A phenylalanine on one of the target's helices was the landmark of this site, with leucines and a valine extending the greasy surface and arginines offering charged partners. The target was an IS3 family transposase from Streptomyces, possibly a single domain of it, and the binder was a helical miniprotein of 65 residues.

Target sequence: MTENEPEALVAFIGRQRAEHNVPHRMSCRLLGVSEVWFYEWRRRSAVPTDREVRRVKLEERIRYSFRASGETYGSPRITLDLWEEGWQVSVNTVAEIMAELGLQGRTPRVGGSH

Starting binder: MPLSPEVKEQAEAGLRLAERRSGPDAELVRAIGRFLLEHPEEFSPQEARLAVRLQQSLAEEEEAR

Predicted complex (target, then binder):
């Protein structure tokens, strides 16, 4: 159950607080998962529609493209990669998703970072 | 803090329940029980009760199958 599907684990953790007063941080600690991960997934844990399934896959592709770029791509370049894969998304949509995922393209300049 | 007799008994029951099972939920039941019994000083009394509650919830998920 817990290691097979993220949605099942998130639902389980939520039930422990709702039904048994076990805090989410306690469940996450004992189950070995991040609280940030838990809250991200809980926000999306409603029954997924086809739209929601496509959104999760889109987010995965954006993370992959961002990581493959050495964490330097912004939304315009990631969007181009997605279009080549057949996705129909706007640059603004990709930018919004990147912000939600905490992905921010770094400048290629090293040593001037603040 | 030493475990209360109730918490200790429940942790041991969880270990016995999980002994004949395999799978990730059973592994977690065993791990939580061992942690409570071998390192009781790492938990406040409230934390120990909550850990046992979580252990029981995992065991109940297994039994519901």
């Amino acid at each position: 159950m817990t290691e097979n599907e993220p949605e099942a684990l998130v639902a389980f953790i939520g039930r422990q607080r709702a039904e048994h007063n076990v805090p989410h941080r306690m469940s996450c600690r004992l189950l070995g998962v991040s609280e940030v991960w838990f809250y991200e997934w809980r926000r999306r844990s409603a029954v997924p529609t086809d739209r929601e399934v496509r959104r999760v896959k889109l987010e995965e592709r954006i993370r992959y493209s961002f990581r493959a770029s050495g964490e330097t791509y912004g939304s315009p370049r990631i969007t181009l990669d997605l279009w080549e894969e057949g996705w129909q998304v706007s640059v603004n949509t990709v930018a919004e998703i990147m912000a939600e995922l905490g992905l921010q393209g770094r400048t290629p300049r090293v040593g001037g970072s603040h | 803090m030493p475990l209360s007799p109730e918490v200790k008994e429940q942790a041991e029951a969880g270990l016995r329940l999980a002994e004949r099972r395999s799978g990730p939920d059973a592994e977690l039941v065993r791990a939580i029980g061992r942690f409570l019994l071998e390192h009781p000083e790492e938990f406040s009394p409230q934390e120990a009760r909550l850990a046992v509650r979580l252990q029981q919830s995992l065991a109940e998920e297994e039994e519901a199958r």

Every structure here was generated by a model, and effects on binding were predicted by scoring those structures, not measured.

At the start, the binder's third helix supplied most of the interface. Its Leu54 lay among target Phe12, Gln16, Ser27, Leu30 and Leu31, while its Ser57, Leu58 and Glu61 gathered around that same phenylalanine. Each variant was built on, and compared with, the best design up to that point, the working design.

L17W+D25G scored above the starting binder and became the working design. Position 17, on the first helix, had no stable contact with the target as either leucine or tryptophan. On the second helix, glycine gave up the hydrogen bond from Asp25 to target Thr2, while binder Leu58 picked up target Leu31. The binder may have settled a little differently, but the contacts did not show which mutation helped.

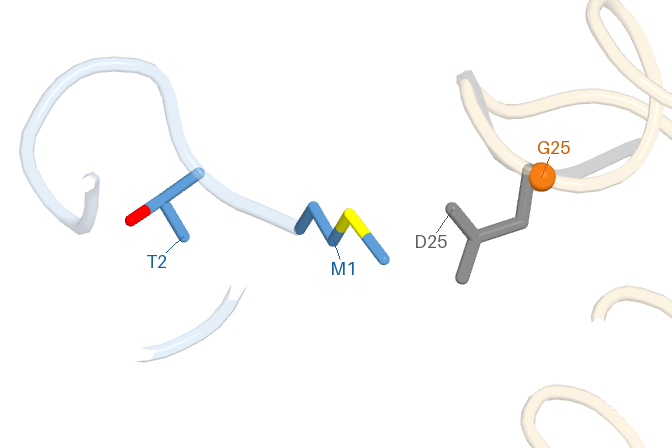
D25G near target Met1 and Thr2, with the old side chain in gray, the new residue in orange and target residues in blue. Dashes in these pictures mark polar contacts in a single prediction; only those that persist from model to model count as bonds in the text.

L50V+L54P was strongly disfavored by the calculation. Both leucines had faced the target from the third helix, Leu50 against Val22 and Met26, and Leu54 in the patch around Phe12. The variant could not be placed reliably. Proline lacks the backbone NH that a helix needs, which made it a likely culprit, though the two effects were not separated.

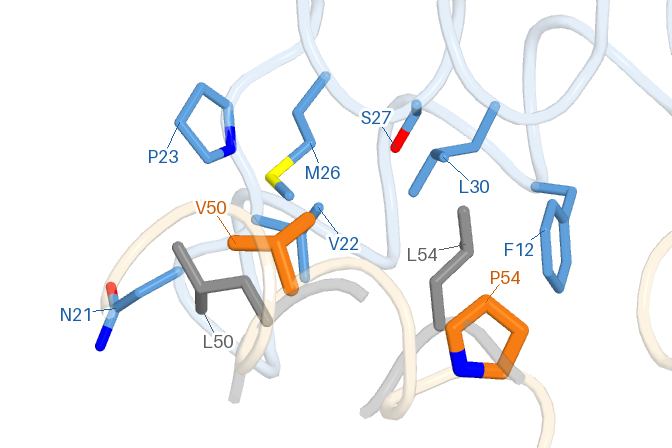
L54P and L50V laid onto the earlier pose, with target residues including Phe12, Val22, Met26 and Leu30.

F35W proved far superior by the score and was carried forward. On the second helix, Phe35 had rested on target Leu30, whereas tryptophan covered both Leu30 and Arg29. That arginine switched its salt bridge from binder Glu42 to Glu47, and binder Ala51 came against target Leu30. The broad indole probably suited this spot because it could lie against a leucine and an arginine's long side chain at once.

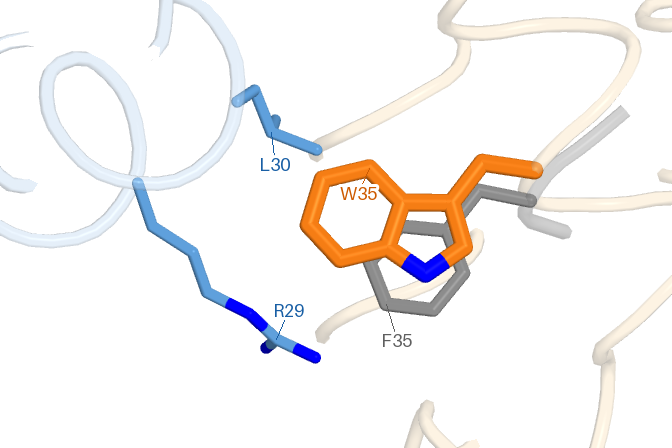
F35W beside target Arg29 and Leu30.

A51R+S57K scored far below the working design. On the third helix, Ala51 had sat against target Leu30, and Ser57 had touched target Phe12 while hydrogen-bonding to Gln16. No dependable binding arrangement emerged, presumably because long, charged side chains were hard to fit where small ones had approached the target closely.

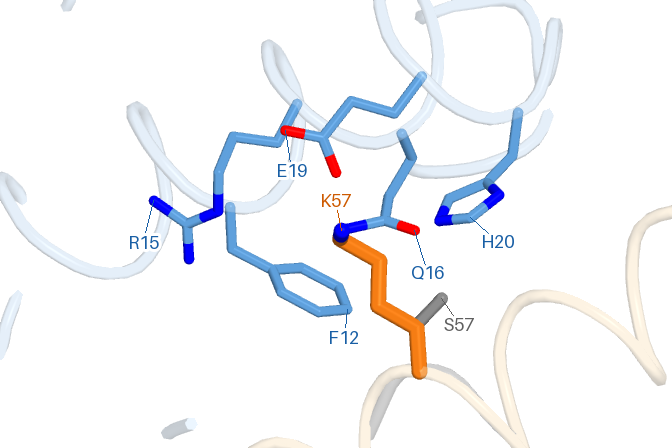
S57K superimposed on the earlier pose, near target Phe12, Arg15, Gln16, Glu19 and His20.

The calculation disfavored P24Q+W35V. Binder Pro24 had only grazed target Met1, and glutamine found no lasting partner. Valine at 35 lost target Arg29 and scarcely reached Leu30. Although binder Phe43 now met that leucine, the salt bridge from binder Glu47 to target Arg29 disappeared. Losing the indole seemed the likelier cause.

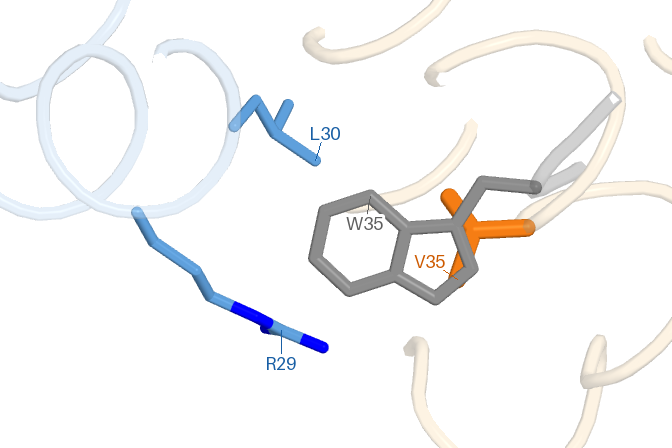
W35V with target Arg29 and Leu30.

E42D+L50V was far inferior by the score. In the binder's loop, Asp42 kept the backbone hydrogen bond to target Arg29, and on the third helix Val50 still met target Val22 and Met26. Only the contact between binder Leu54 and target Ser27 was lost, which hardly explained so large a drop.

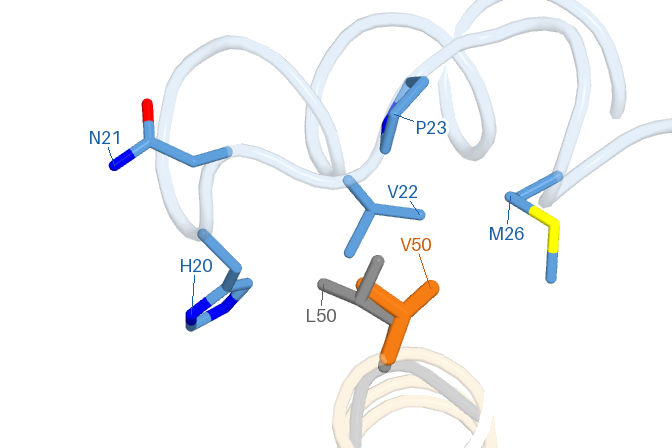
L50V among target His20, Asn21, Val22, Pro23 and Met26.

L54V on its own scored far below the working design. The leucine had spanned target Phe12, Gln16, Ser27, Leu30 and Leu31, and with valine the model found no convincing placement. In this background, the shorter side chain apparently could not hold the center of the site.

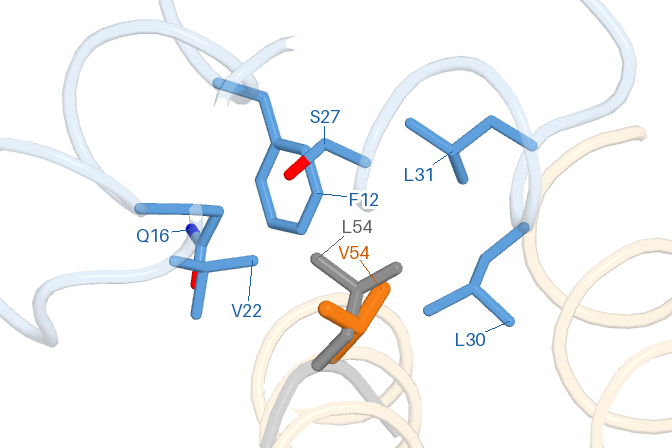
L54V surrounded by target Phe12, Gln16, Val22, Ser27, Leu30 and Leu31.

W35T was disfavored by the calculation. Where tryptophan had covered target Arg29 and Leu30, threonine made no persistent contact. Binder Ala51 also lost target Leu30, and binder Leu54 lost target Ser27, suggesting that the indole had helped seat the neighboring helix as well.

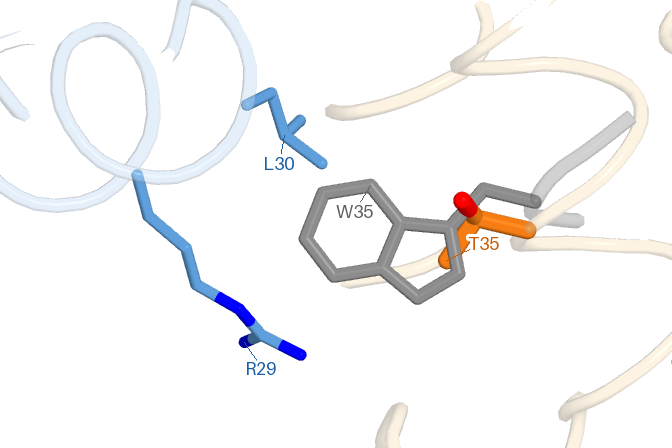
W35T next to target Arg29 and Leu30.

P24L+L58W came out far inferior by the score. Binder Pro24 had made only glancing contact with target Met1, but Leu58 had been nestled against target Phe12 and Leu31. The variant's position on the target was uncertain. Tryptophan may have crowded that end of the site, although the proline replacement could have contributed.

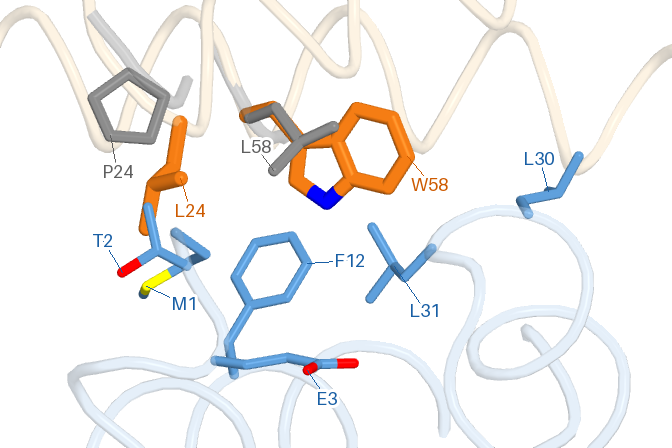
L58W and P24L laid onto the earlier pose, with target residues including Met1, Phe12, Leu30 and Leu31.

The calculation strongly disfavored L58V. Valine kept target Phe12 but no longer reached Leu31, and binder Arg53 lost target Val22. Valine is shorter than leucine, branches closer to the backbone and is less comfortable in a helix, and any of these could have mattered.

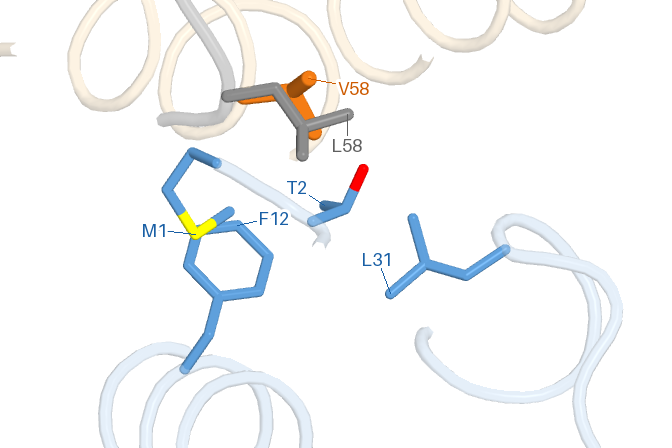
L58V near target Met1, Thr2, Phe12 and Leu31.

R53E+L54I scored far below the working design. Binder Arg53 had lain along target His20 and Val22, beside Leu54 in the central patch, and the variant gave no trustworthy complex. Glutamate shortened one side chain and reversed its charge, while isoleucine moved the other's branch point. Either might have spoiled the fit.

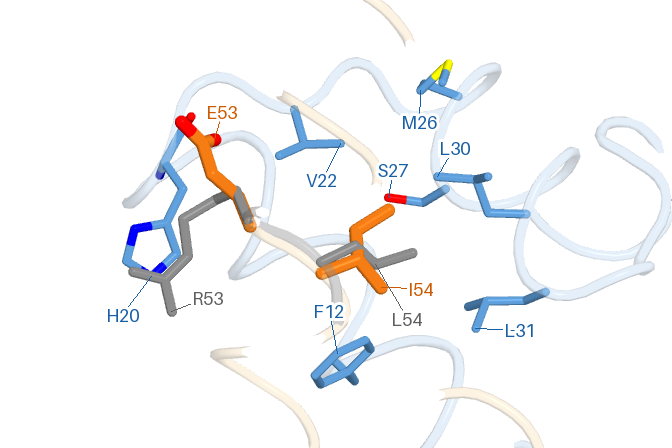
L54I and R53E superimposed on the earlier pose, with target residues including Phe12, His20, Val22 and Leu30.

A31R+L54V was favored by the calculation, and both mutations entered the working design. On the second helix, Ala31 had made no regular contact, but arginine hydrogen-bonded to the backbone of target Leu30 and Leu31. These residues end a helix, where free carbonyls typically welcome a positively charged donor. Binder Val54 kept target Phe12 and Leu30, gave up Gln16, Ser27 and Leu31, and gained Val22, which binder Arg53 lost. Since L54V alone had fared so poorly in the same background, the rescue could be assigned to A31R, probably acting as an extra anchor. Whether the arginine would have done better still with Leu54 went untested.

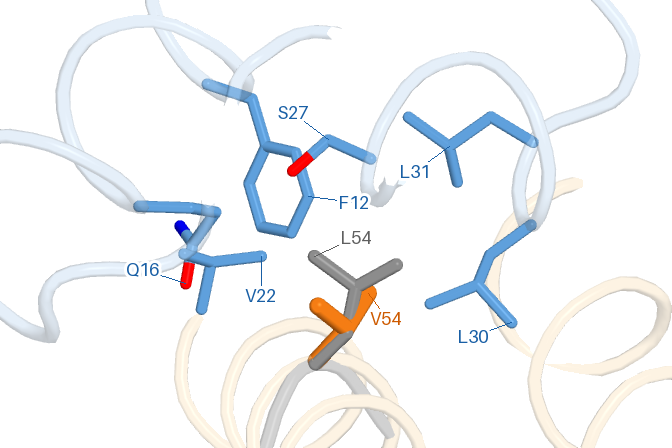
L54V among target Phe12, Gln16, Val22, Ser27, Leu30 and Leu31.

R53N+R65F was far inferior by the score. Binder Arg53 had still leaned on target His20, whereas the terminal Arg65 had no settled partner. The model could not position this variant with any assurance. Shortening residue 53 was the more direct explanation, but both mutations also removed positive charge.

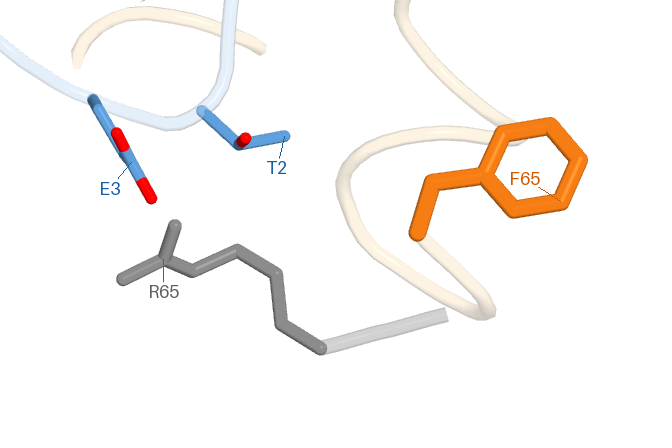
R65F laid onto the earlier pose, with target Thr2 and Glu3.

F43I+E61A was heavily disfavored by the calculation. Phe43, in the binder's loop, had covered target Met26 and Arg29, while binder Glu61 had touched target Phe12 and formed a salt bridge with Arg15. No reliable complex resulted, perhaps because an aromatic contact and a charge pair were removed from opposite ends of the interface together.

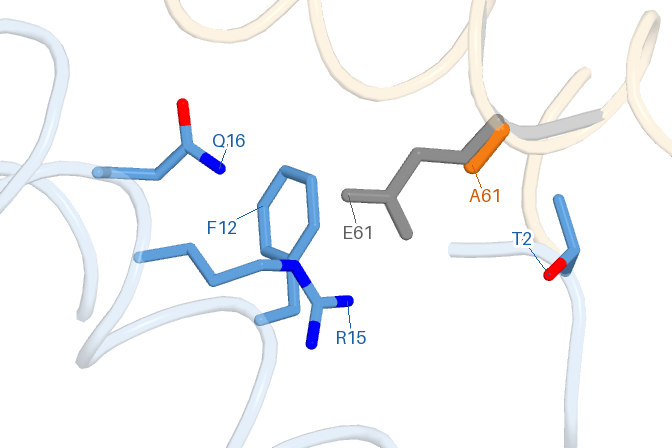
E61A superimposed on the earlier pose, near target Thr2, Phe12, Arg15 and Gln16.

L58V, now made alongside binder Arg31 and Val54, scored far below the working design. Leucine and valine both touched target Phe12, and the only loss was between binder Leu50 and target Met26. The contacts explained little here, but the repeated penalty suggested that leucine's shape or helix preference mattered beyond its earlier reach to target Leu31.

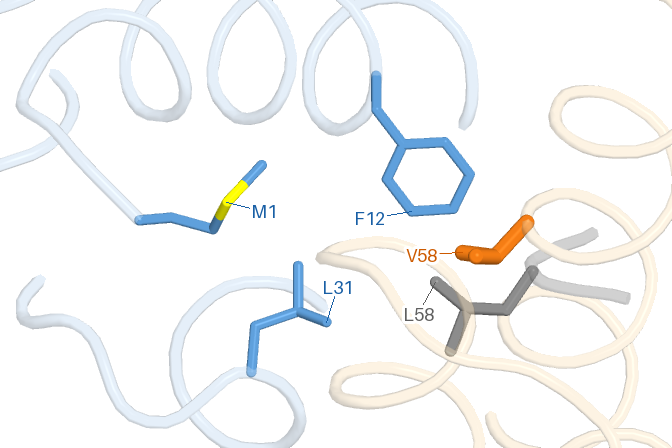
L58V beside target Met1, Phe12 and Leu31.

L50V+L58W proved far inferior by the score. Binder Val50 kept target Val22 but lost Met26. Tryptophan at 58 added target Asn4 and Leu9 to the leucine's contact with Phe12. Binder Pro24 and Leu28 also met target Asn4, while binder Phe43 let go of target Met26. The new contacts near the target's amino terminus apparently did not make up for those lost around that methionine.

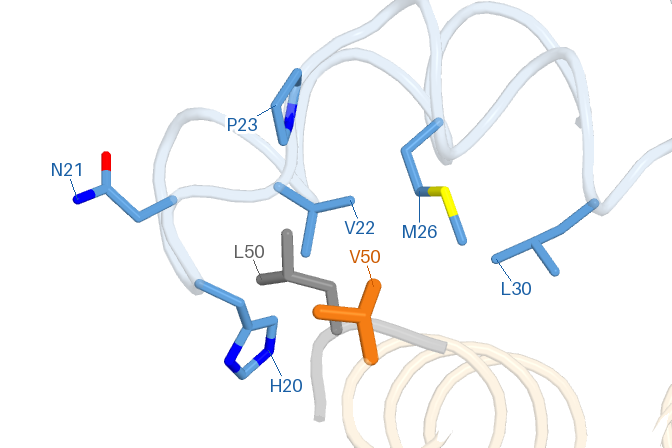
L50V with target His20, Asn21, Val22, Pro23, Met26 and Leu30.

The best design overall therefore carried L17W+D25G+A31R+F35W+L54V. It scored far above the start, and its interface was predicted with confidence.

Final binder: MPLSPEVKEQAEAGLRWAERRSGPGAELVRRIGRWLLEHPEEFSPQEARLAVRVQQSLAEEEEAR

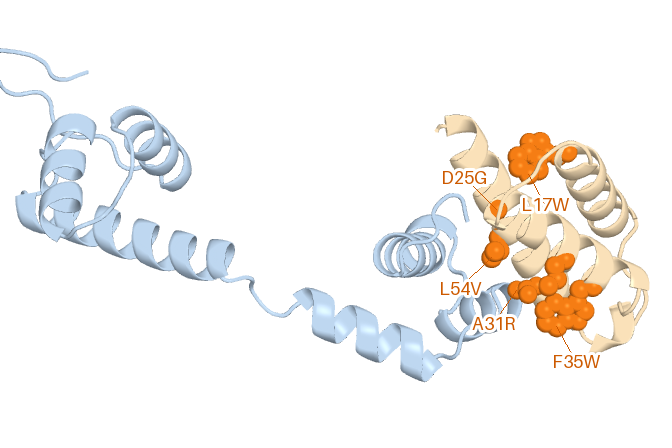
The whole final complex, with the target in pale blue, the binder in pale orange and the side chains that differ from the start as orange spheres.

Taken together, the predictions favored a binder that laid one helix across target Phe12, Val22, Met26 and Leu30 and used another to grip target Arg29 through Leu31. The clearest gains came from tryptophan at binder position 35, covering an arginine and a leucine, and arginine at 31, donating hydrogen bonds to the target's backbone. Position 58 preferred leucine, and 54 suited an aliphatic side chain, with valine tolerated only alongside Arg31.

On weaker evidence, from paired mutations, the predictions favored keeping binder Leu50, an aromatic Phe43, small residues at 51 and 57, Arg53 against target His20, and Glu61 paired with target Arg15. They argued against shrinking Trp35 or Leu58 and, less certainly, against proline in the third helix, tryptophan at 58, and long charged side chains at 51 and 57.